# Mutations in a minibinder against a bacterial GIY-YIG domain-containing protein

Target sequence: MEFKKISGFDFVKIGEAYFSNKELKATHAGKSLENWKLKLKLVVNENILNAEQSAYLVLKDNTILYVGYFSNSFKERWWKKKGYFWHGDKLDNEVNALVKSGYNVTVWISVNPYIGKINISKHIEDAIIMEYADKGIINKVGKKINKNSANTLSVREILNIQK

Starting binder, 88 residues: GVDIEAFIAELREAFKRDGKLTLSSIQRVIRSFYPDSLPSAVVFFLAREFIRELRRSRSSDSDGSVEEVFRRAYREFEALYLEYLESQ

Structure prediction before any mutation:
């Protein structure tokens, strides 16, 4: 298995994006046919489909393109339609273009996203977004994390601590 | 151990400087008191849990000073940091 350490946590490579030009049927009419050809070839045991509460990475070669989090299973997040790589139009369009251009696009998940008994997968996602905000990731970044009220104490809140 | 009074003082100075206490400011203070090897995701988690503890204490402790509220939040923060060290 292939591992990479990002923000202090280990991620394991689980799959590689590719096109299945010969397997997509016309029954996908009315949708982007190119994105429906996009598949993920698993390079680990299929048990990975049942992984829950994990952070994930999409890499362009060795560079982080996108980071995410899933609370349910990887299958629920990514693998709904019999092996099609189906995440969302923006990411799917980017991966489509990159694979067509010859880039190696891979998917990775966090191996042990815990501190003690606490799953911190969402914190790992947010930390990577903040750390890599200016390094080519396509996530919506910056303002959302710092402006989230859960992440900021206001003047009024601090002045009322004594009460 | 870390000098808790110095840690709290740095947080209060960040608050005075910024007019608020942000996740980024708390992360910066953690970085000045804890080893550089501490992973970014752990620093993020600890900073966020510190904010949560400050908010929780604010609503329930009518006889606590600001310093006492910060010390309680620090104790929870420190417990989580020790959990991380043990999980290594």
């Amino acid at each position: 298995m292939e591992f990479k350490k990002i923000s202090g946590f280990d991620f394991v490579k689980i799959g590689e994006a590719y096109f299945s030009n010969k397997e997509l049927k016309a029954t996908h009419a009315g949708k982007s046919l190119e994105n429906w050809k996009l598949k993920l070839k698993l390079v680990v045991n299929e048990n990975i489909l049942n992984a829950e509460q994990s952070a994930y990475l999409v890499l362009k070669d060795n560079t982080i393109l996108y980071v995410g989090y899933f609370s349910n299973s990887f299958k629920e997040r990514w693998w709904k339609k019999k092996g099609y790589f189906w995440h969302g139009d923006k990411l799917d369009n980017e991966v489509n273009a990159l694979v067509k251009s010859g880039y190696n696009v891979t998917v990775w998940i966090s191996v042990n996203p815990y501190i003690g008994k606490i799953n911190i997968s969402k914190h790992i996602e947010d930390a990577i977004i903040m750390e890599y905000a200016d390094k080519g990731i396509i996530n919506k970044v910056g303002k959302k994390i710092n402006k989230n009220s859960a992440n900021t104490l206001s003047v009024r809140e601090i002045l009322n601590i004594q009460k | 151990g870390v000098d808790i009074e110095a840690f709290i003082a740095e947080l209060r100075e960040a608050f005075k400087r910024d007019g608020k206490l942000t996740l980024s400011s708390i992360q910066r203070v953690i970085r000045s008191f804890y080893p550089d090897s501490l992973p970014s995701a752990v620093v993020f988690f600890l900073a966020r849990e510190f904010i949560r503890e400050l908010r929780r204490s604010r609503s329930s402790d009518s006889d606590g000073s600001v310093e006492e509220v910060f010390r309680r939040a620090y104790r929870e923060f420190e417990a989580l940091y020790l959990e991380y060290l043990e999980s290594q």

Binder helix 3 lay across a largely hydrophobic target surface that included F9, I115, I118, I120 and I124, and continued toward N151 and L153. A short binder strand paired with the target at L153, while helices 1, 2 and 4 bordered the site. All structures and binding outcomes described here were computed, and none was measured. Each mutant was built on and compared with the baseline, the best design up to that point.

## Helix 3 and its neighboring helices

Mutation of R to G at position 48, in helix 3, was computed to be unfavorable. The arginine had rested against target H123 and hydrogen-bonded to N151. Glycine made no lasting contact, suggesting that the long polar side chain was useful.

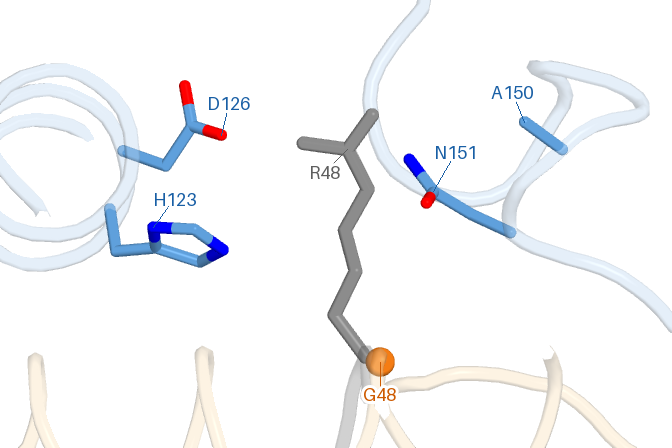
R to G at binder position 48 near target H123, D126, A150 and N151, with the old side chain gray, the new orange and target residues blue. Only one of the repeated predictions is pictured each time, with dashes for its possible hydrogen bonds; a bond that most other predictions lack is treated as absent in the text.

With L to F at position 23, in helix 2, predicted affinity fell. Both residues packed against target N151 and formed a backbone hydrogen bond with it, so the contacts did not explain the loss.

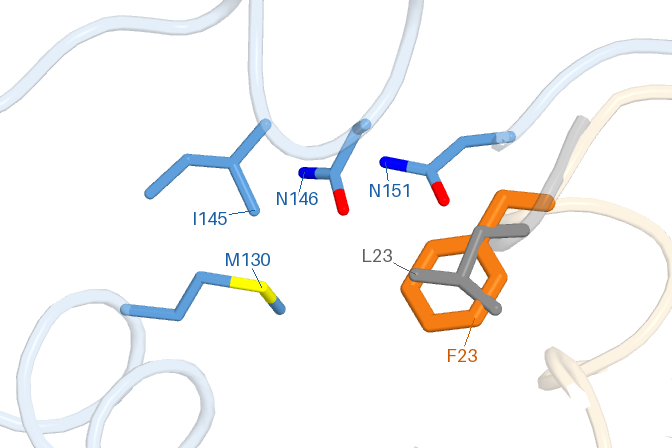
L to F at position 23, with target M130, I145, N146 and N151.

E to T at position 83, in helix 4, was expected to enhance affinity, and this mutant became the baseline. Either side chain touched target I115. A small, uncharged residue may suit that hydrophobic neighbor better than a carboxylate does.

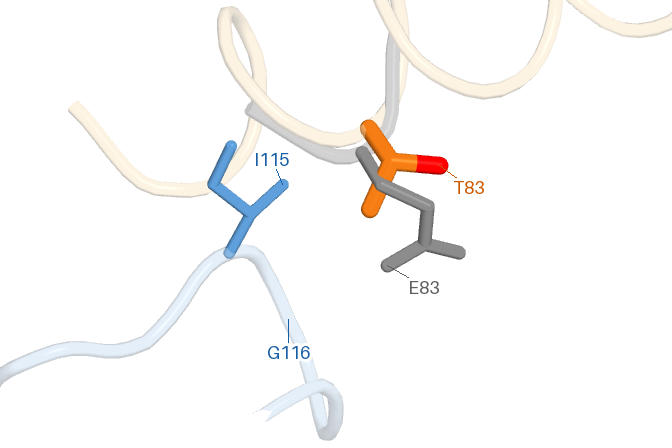
E to T at position 83, with target I115 and G116.

## The strand pairing and helix 3

Combining L to K at position 54 with R to S at position 55 was computed to be strongly unfavorable. Lysine retained the leucine's contact with target L153. Serine, however, lost the arginine's hydrogen bonds to the target S149 and T152 backbone, its salt bridge to E157 and its packing on A150 and L153. The binder shifted, and its L21 no longer paired with target L153. Loss of the arginine was a plausible cause, although neither mutation was tested alone.

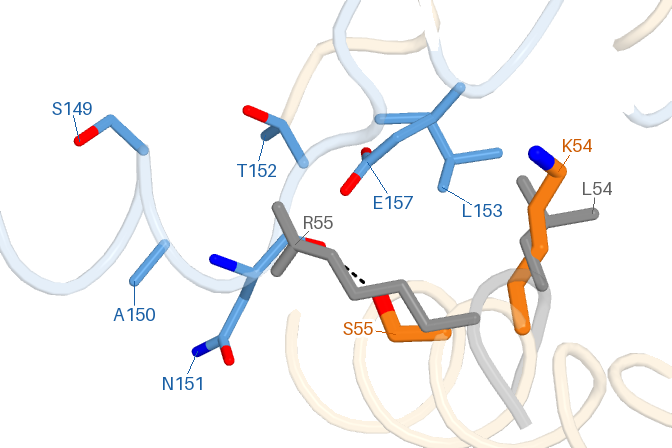
L to K at position 54 and R to S at position 55, with target S149 through L153 and E157.

Predicted affinity fell sharply with L to F at position 21 and R to L at position 48. In the binder strand, F21 kept the backbone bond to target L153 and added packing on L153 and I158. L48 touched target H123 and N151 but could not reproduce the arginine's hydrogen bond to N151 or the salt bridge to D126 seen in this baseline. As with glycine, the lost polar contacts may have mattered, but F21 could also have contributed.

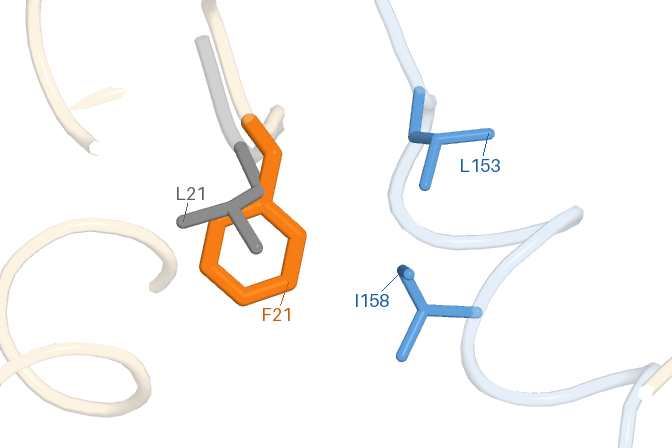
L to F at position 21, with target L153 and I158.

F to Y at position 45, in helix 3, was expected to reduce affinity. Tyrosine remained against target I115, I120 and H123 but lost I118, and binder S40 traded its hydrogen bond to target S7 for simple packing. The added hydroxyl probably fitted poorly among the isoleucines.

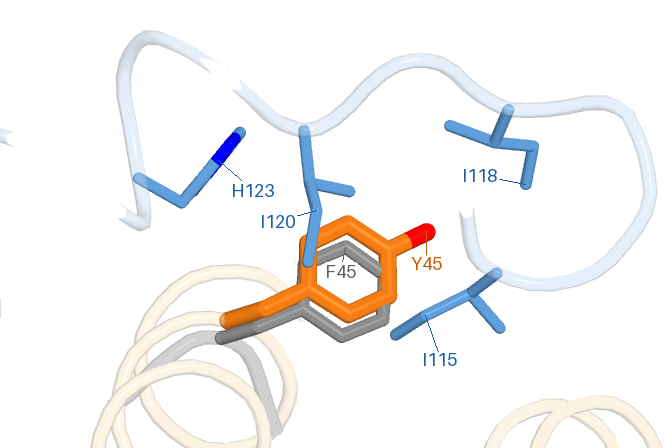
F to Y at position 45, with target I115, I118, I120 and H123.

L to H at position 21 together with F to V at position 45 was computed to be highly unfavorable. No reliable binding arrangement emerged, so new contacts could not be assigned. A more polar strand residue, a smaller side chain against the target isoleucines, or both might have been responsible.

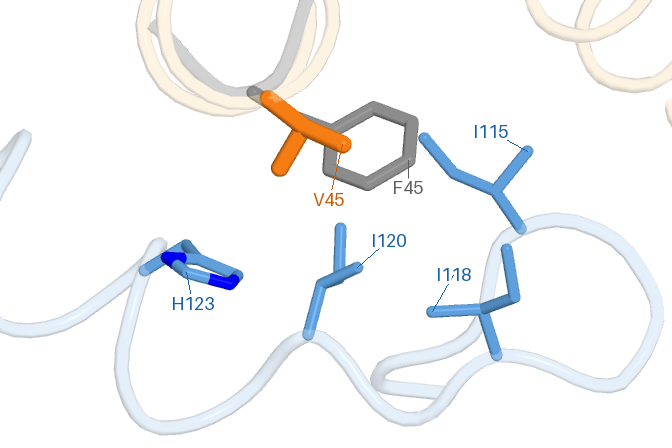
F to V at position 45, with target I115, I118, I120 and H123.

When K to R at position 20 accompanied S to R at position 40, predicted affinity fell. Position 20 still lay against target T152. At the start of helix 3, R40 replaced the serine's hydrogen bonds to target S7 and E131 with packing and a salt bridge to E131. The new charge pair was evidently not enough to improve this mutant.

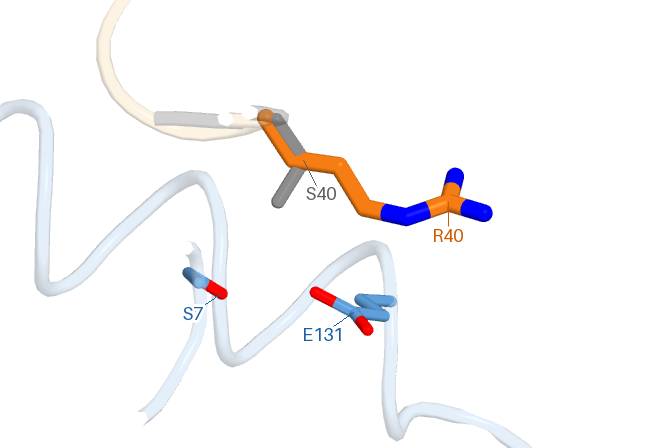
S to R at position 40, with target S7 and E131.

A to E at position 41, paired with R to F at position 55, was expected to reduce affinity greatly. The binder could not be placed with confidence. Glutamate introduced charge where alanine had nestled against target S7, F9 and I124, and phenylalanine lacked the arginine's polar group. Either could have disrupted the interface.

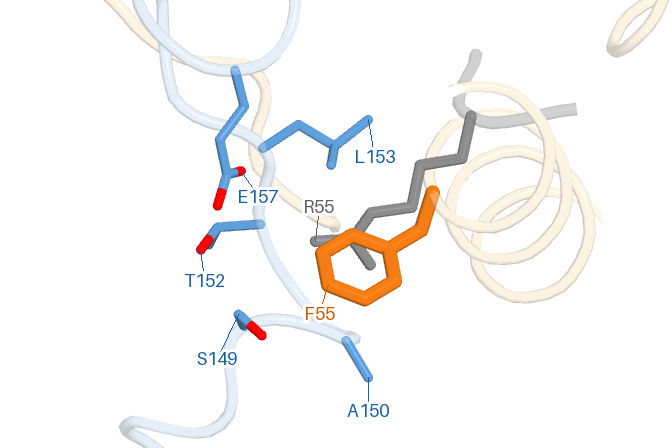
R to F at position 55, with target S149, A150, T152, L153 and E157.

## The interface rim and the hydrophobic patch

L to I at position 80, in helix 4, was computed to be strongly unfavorable. Leucine had only grazed target I115 and I118, and isoleucine grazed I115. Elsewhere, binder L21 gained packing on target L153 and binder R58 lost contact with target N160. These small differences did not account for so large an effect.

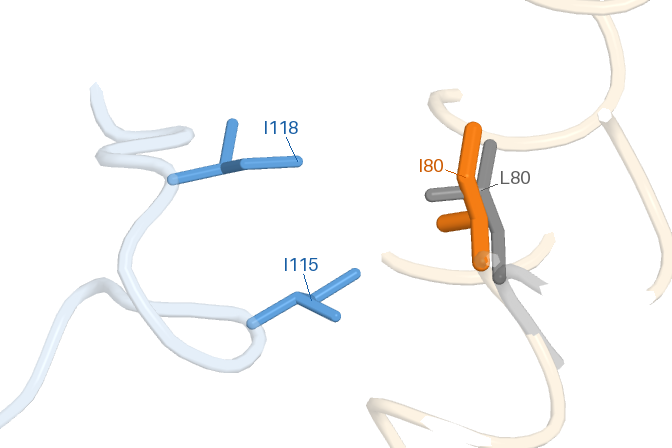
L to I at position 80, with target I115 and I118.

Predicted affinity rose sharply with S to R at position 24 and A to G at position 47, and both were carried forward. In helix 2, R24 packed against target M130, which serine had scarcely reached. Position 47 made no persistent target contact before or after, but binder R48 now touched target A150 and binder I51 touched target T152. The arginine's long aliphatic stem may have covered the methionine, and glycine may have let helix 3 settle differently. Their contributions were not separated.

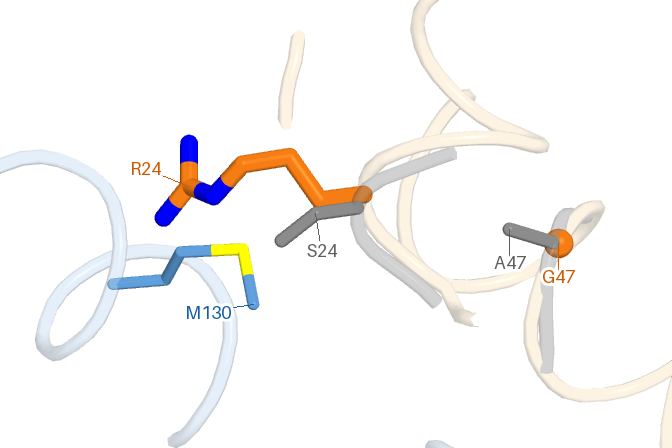
S to R at position 24 and A to G at position 47, with target M130.

P to I at position 39 plus F to L at position 45 was expected to reduce affinity markedly, and gave no dependable model of the complex. The loop proline had rested on target G8. Losing its rigidity or the aromatic ring at position 45 could have unsettled this end of helix 3.

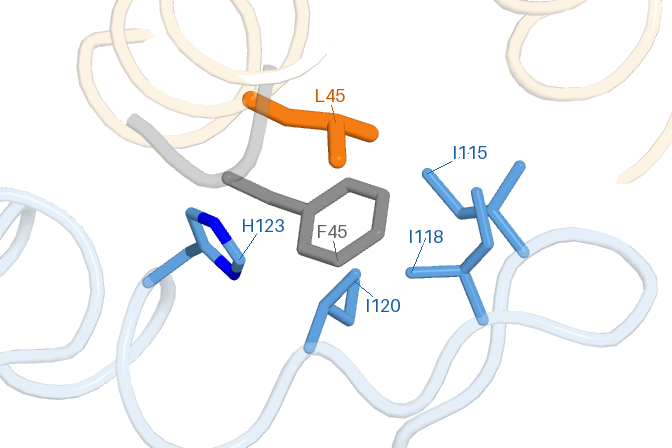
F to L at position 45, with target I115, I118, I120 and H123.

With S to Q at position 87, near the end of helix 4, predicted affinity dropped steeply. Serine had only brushed target G116, whereas glutamine hydrogen-bonded to the Y114 and G116 backbone and packed on I115. These added contacts left the decline unexplained.

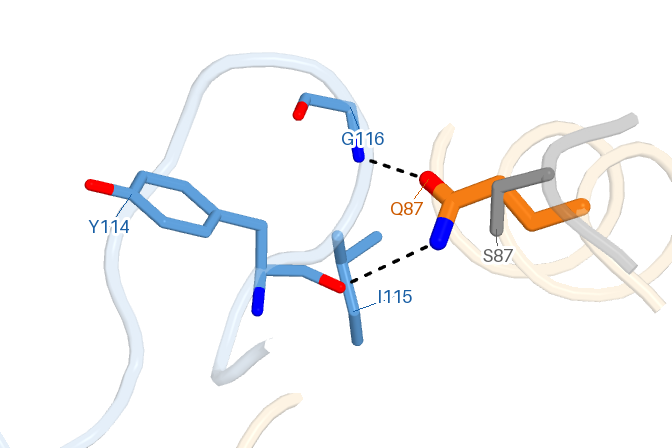
S to Q at position 87, with target Y114, I115 and G116.

L to I at position 23 with V to L at position 69 was computed to be favorable, and the pair entered the baseline. I23 preserved the contacts with target N151 and added packing on M130. In helix 4, L69 gave up the valine's contact with target I161 and only skimmed I158, while binder R58 moved from I161 to I158. Better coverage of M130 was a possible explanation, though neither mutation was isolated.

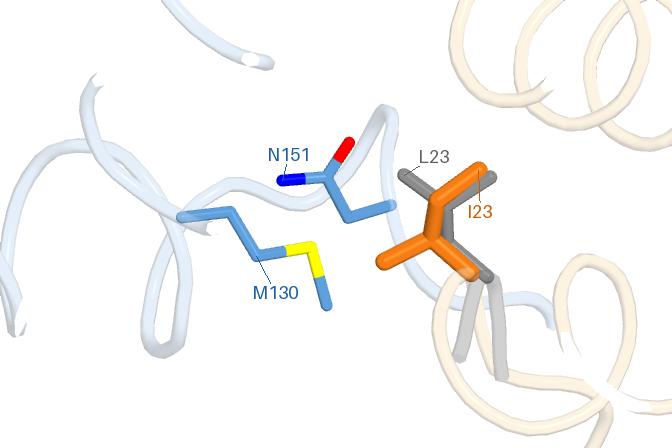
L to I at position 23, with target M130 and N151.

F to S at position 44, in helix 3, was expected to reduce affinity substantially. The ring had spanned target H123, D126, A127 and M130, whereas serine hardly reached H123. Binder I23 also lost target M130, and binder S40 and A41 lost their hydrogen bonds to target S7. The ring therefore appeared to support the surrounding interface.

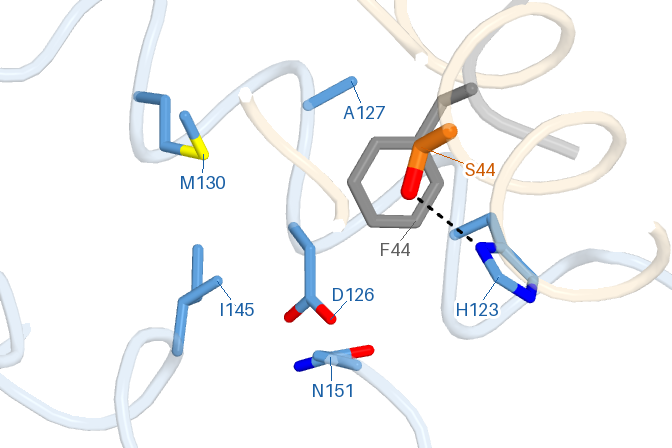
F to S at position 44, with target H123, D126, A127, M130, I145 and N151.

A to L at position 41 combined with F to L at position 45 was computed to be very unfavorable. L41 kept the backbone bond to target S7 and packing on F9 and I124, but L45 lost I115 and I118. Binder V42 left target F9 and I115, and binder S40 lost its bond to S7, although binder R48 gained contacts with target H123 and D126. Crowding at position 41, underfilling at position 45, or both may have loosened the fit.

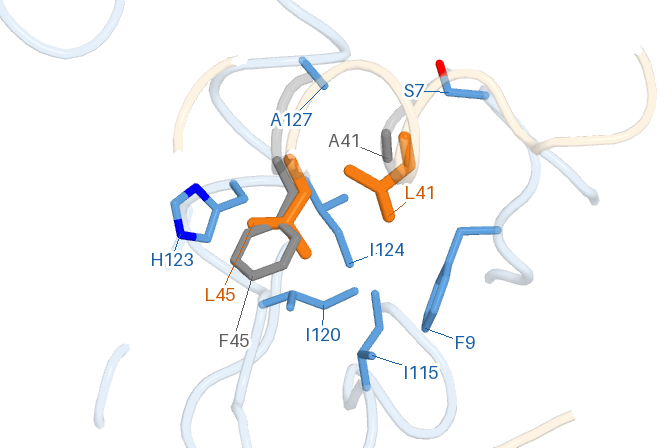
A to L at position 41 and F to L at position 45, with target S7, F9, I115, I120, H123, I124 and A127.

## The preferred interface

The best design carried I23, R24, G47, L69 and T83. Its interface was modelled with confidence, and its predicted affinity was far above that of the starting binder.

Final sequence: GVDIEAFIAELREAFKRDGKLTIRSIQRVIRSFYPDSLPSAVVFFLGREFIRELRRSRSSDSDGSVEELFRRAYREFEALYLTYLESQ

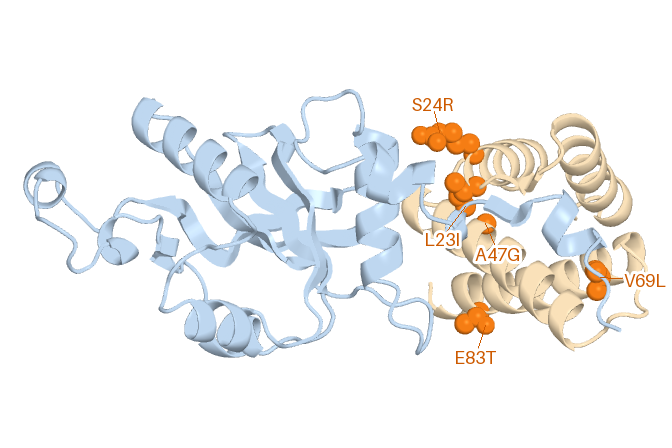
The final complex, with the target pale blue, the binder pale orange and side chains that differ from the start as orange spheres.

The predictions favored an interface centered on binder helix 3, with phenylalanine at position 44 against the target H123 to M130 surface and at position 45 against I115, I118 and I120. Arginines at binder positions 48 and 55 supplied polar contacts to target D126, N151, E157 and nearby backbone. Small residues at binder positions 40 and 41 bonded to target S7, while binder positions 21 and 23 made backbone bonds to target L153 and N151. At the rim, the favored designs covered target M130 with binder I23 and R24 and placed uncharged T83 beside target I115.

The predictions argued against shrinking either phenylalanine, adding a hydroxyl at position 45, replacing either helix 3 arginine or enlarging positions 40 and 41, although several of these changes were tested only in pairs. Phenylalanine at position 23, isoleucine at position 80 and glutamine at position 87 were also disfavored, so neither a conservative substitution nor an added hydrogen bond ensured higher predicted affinity.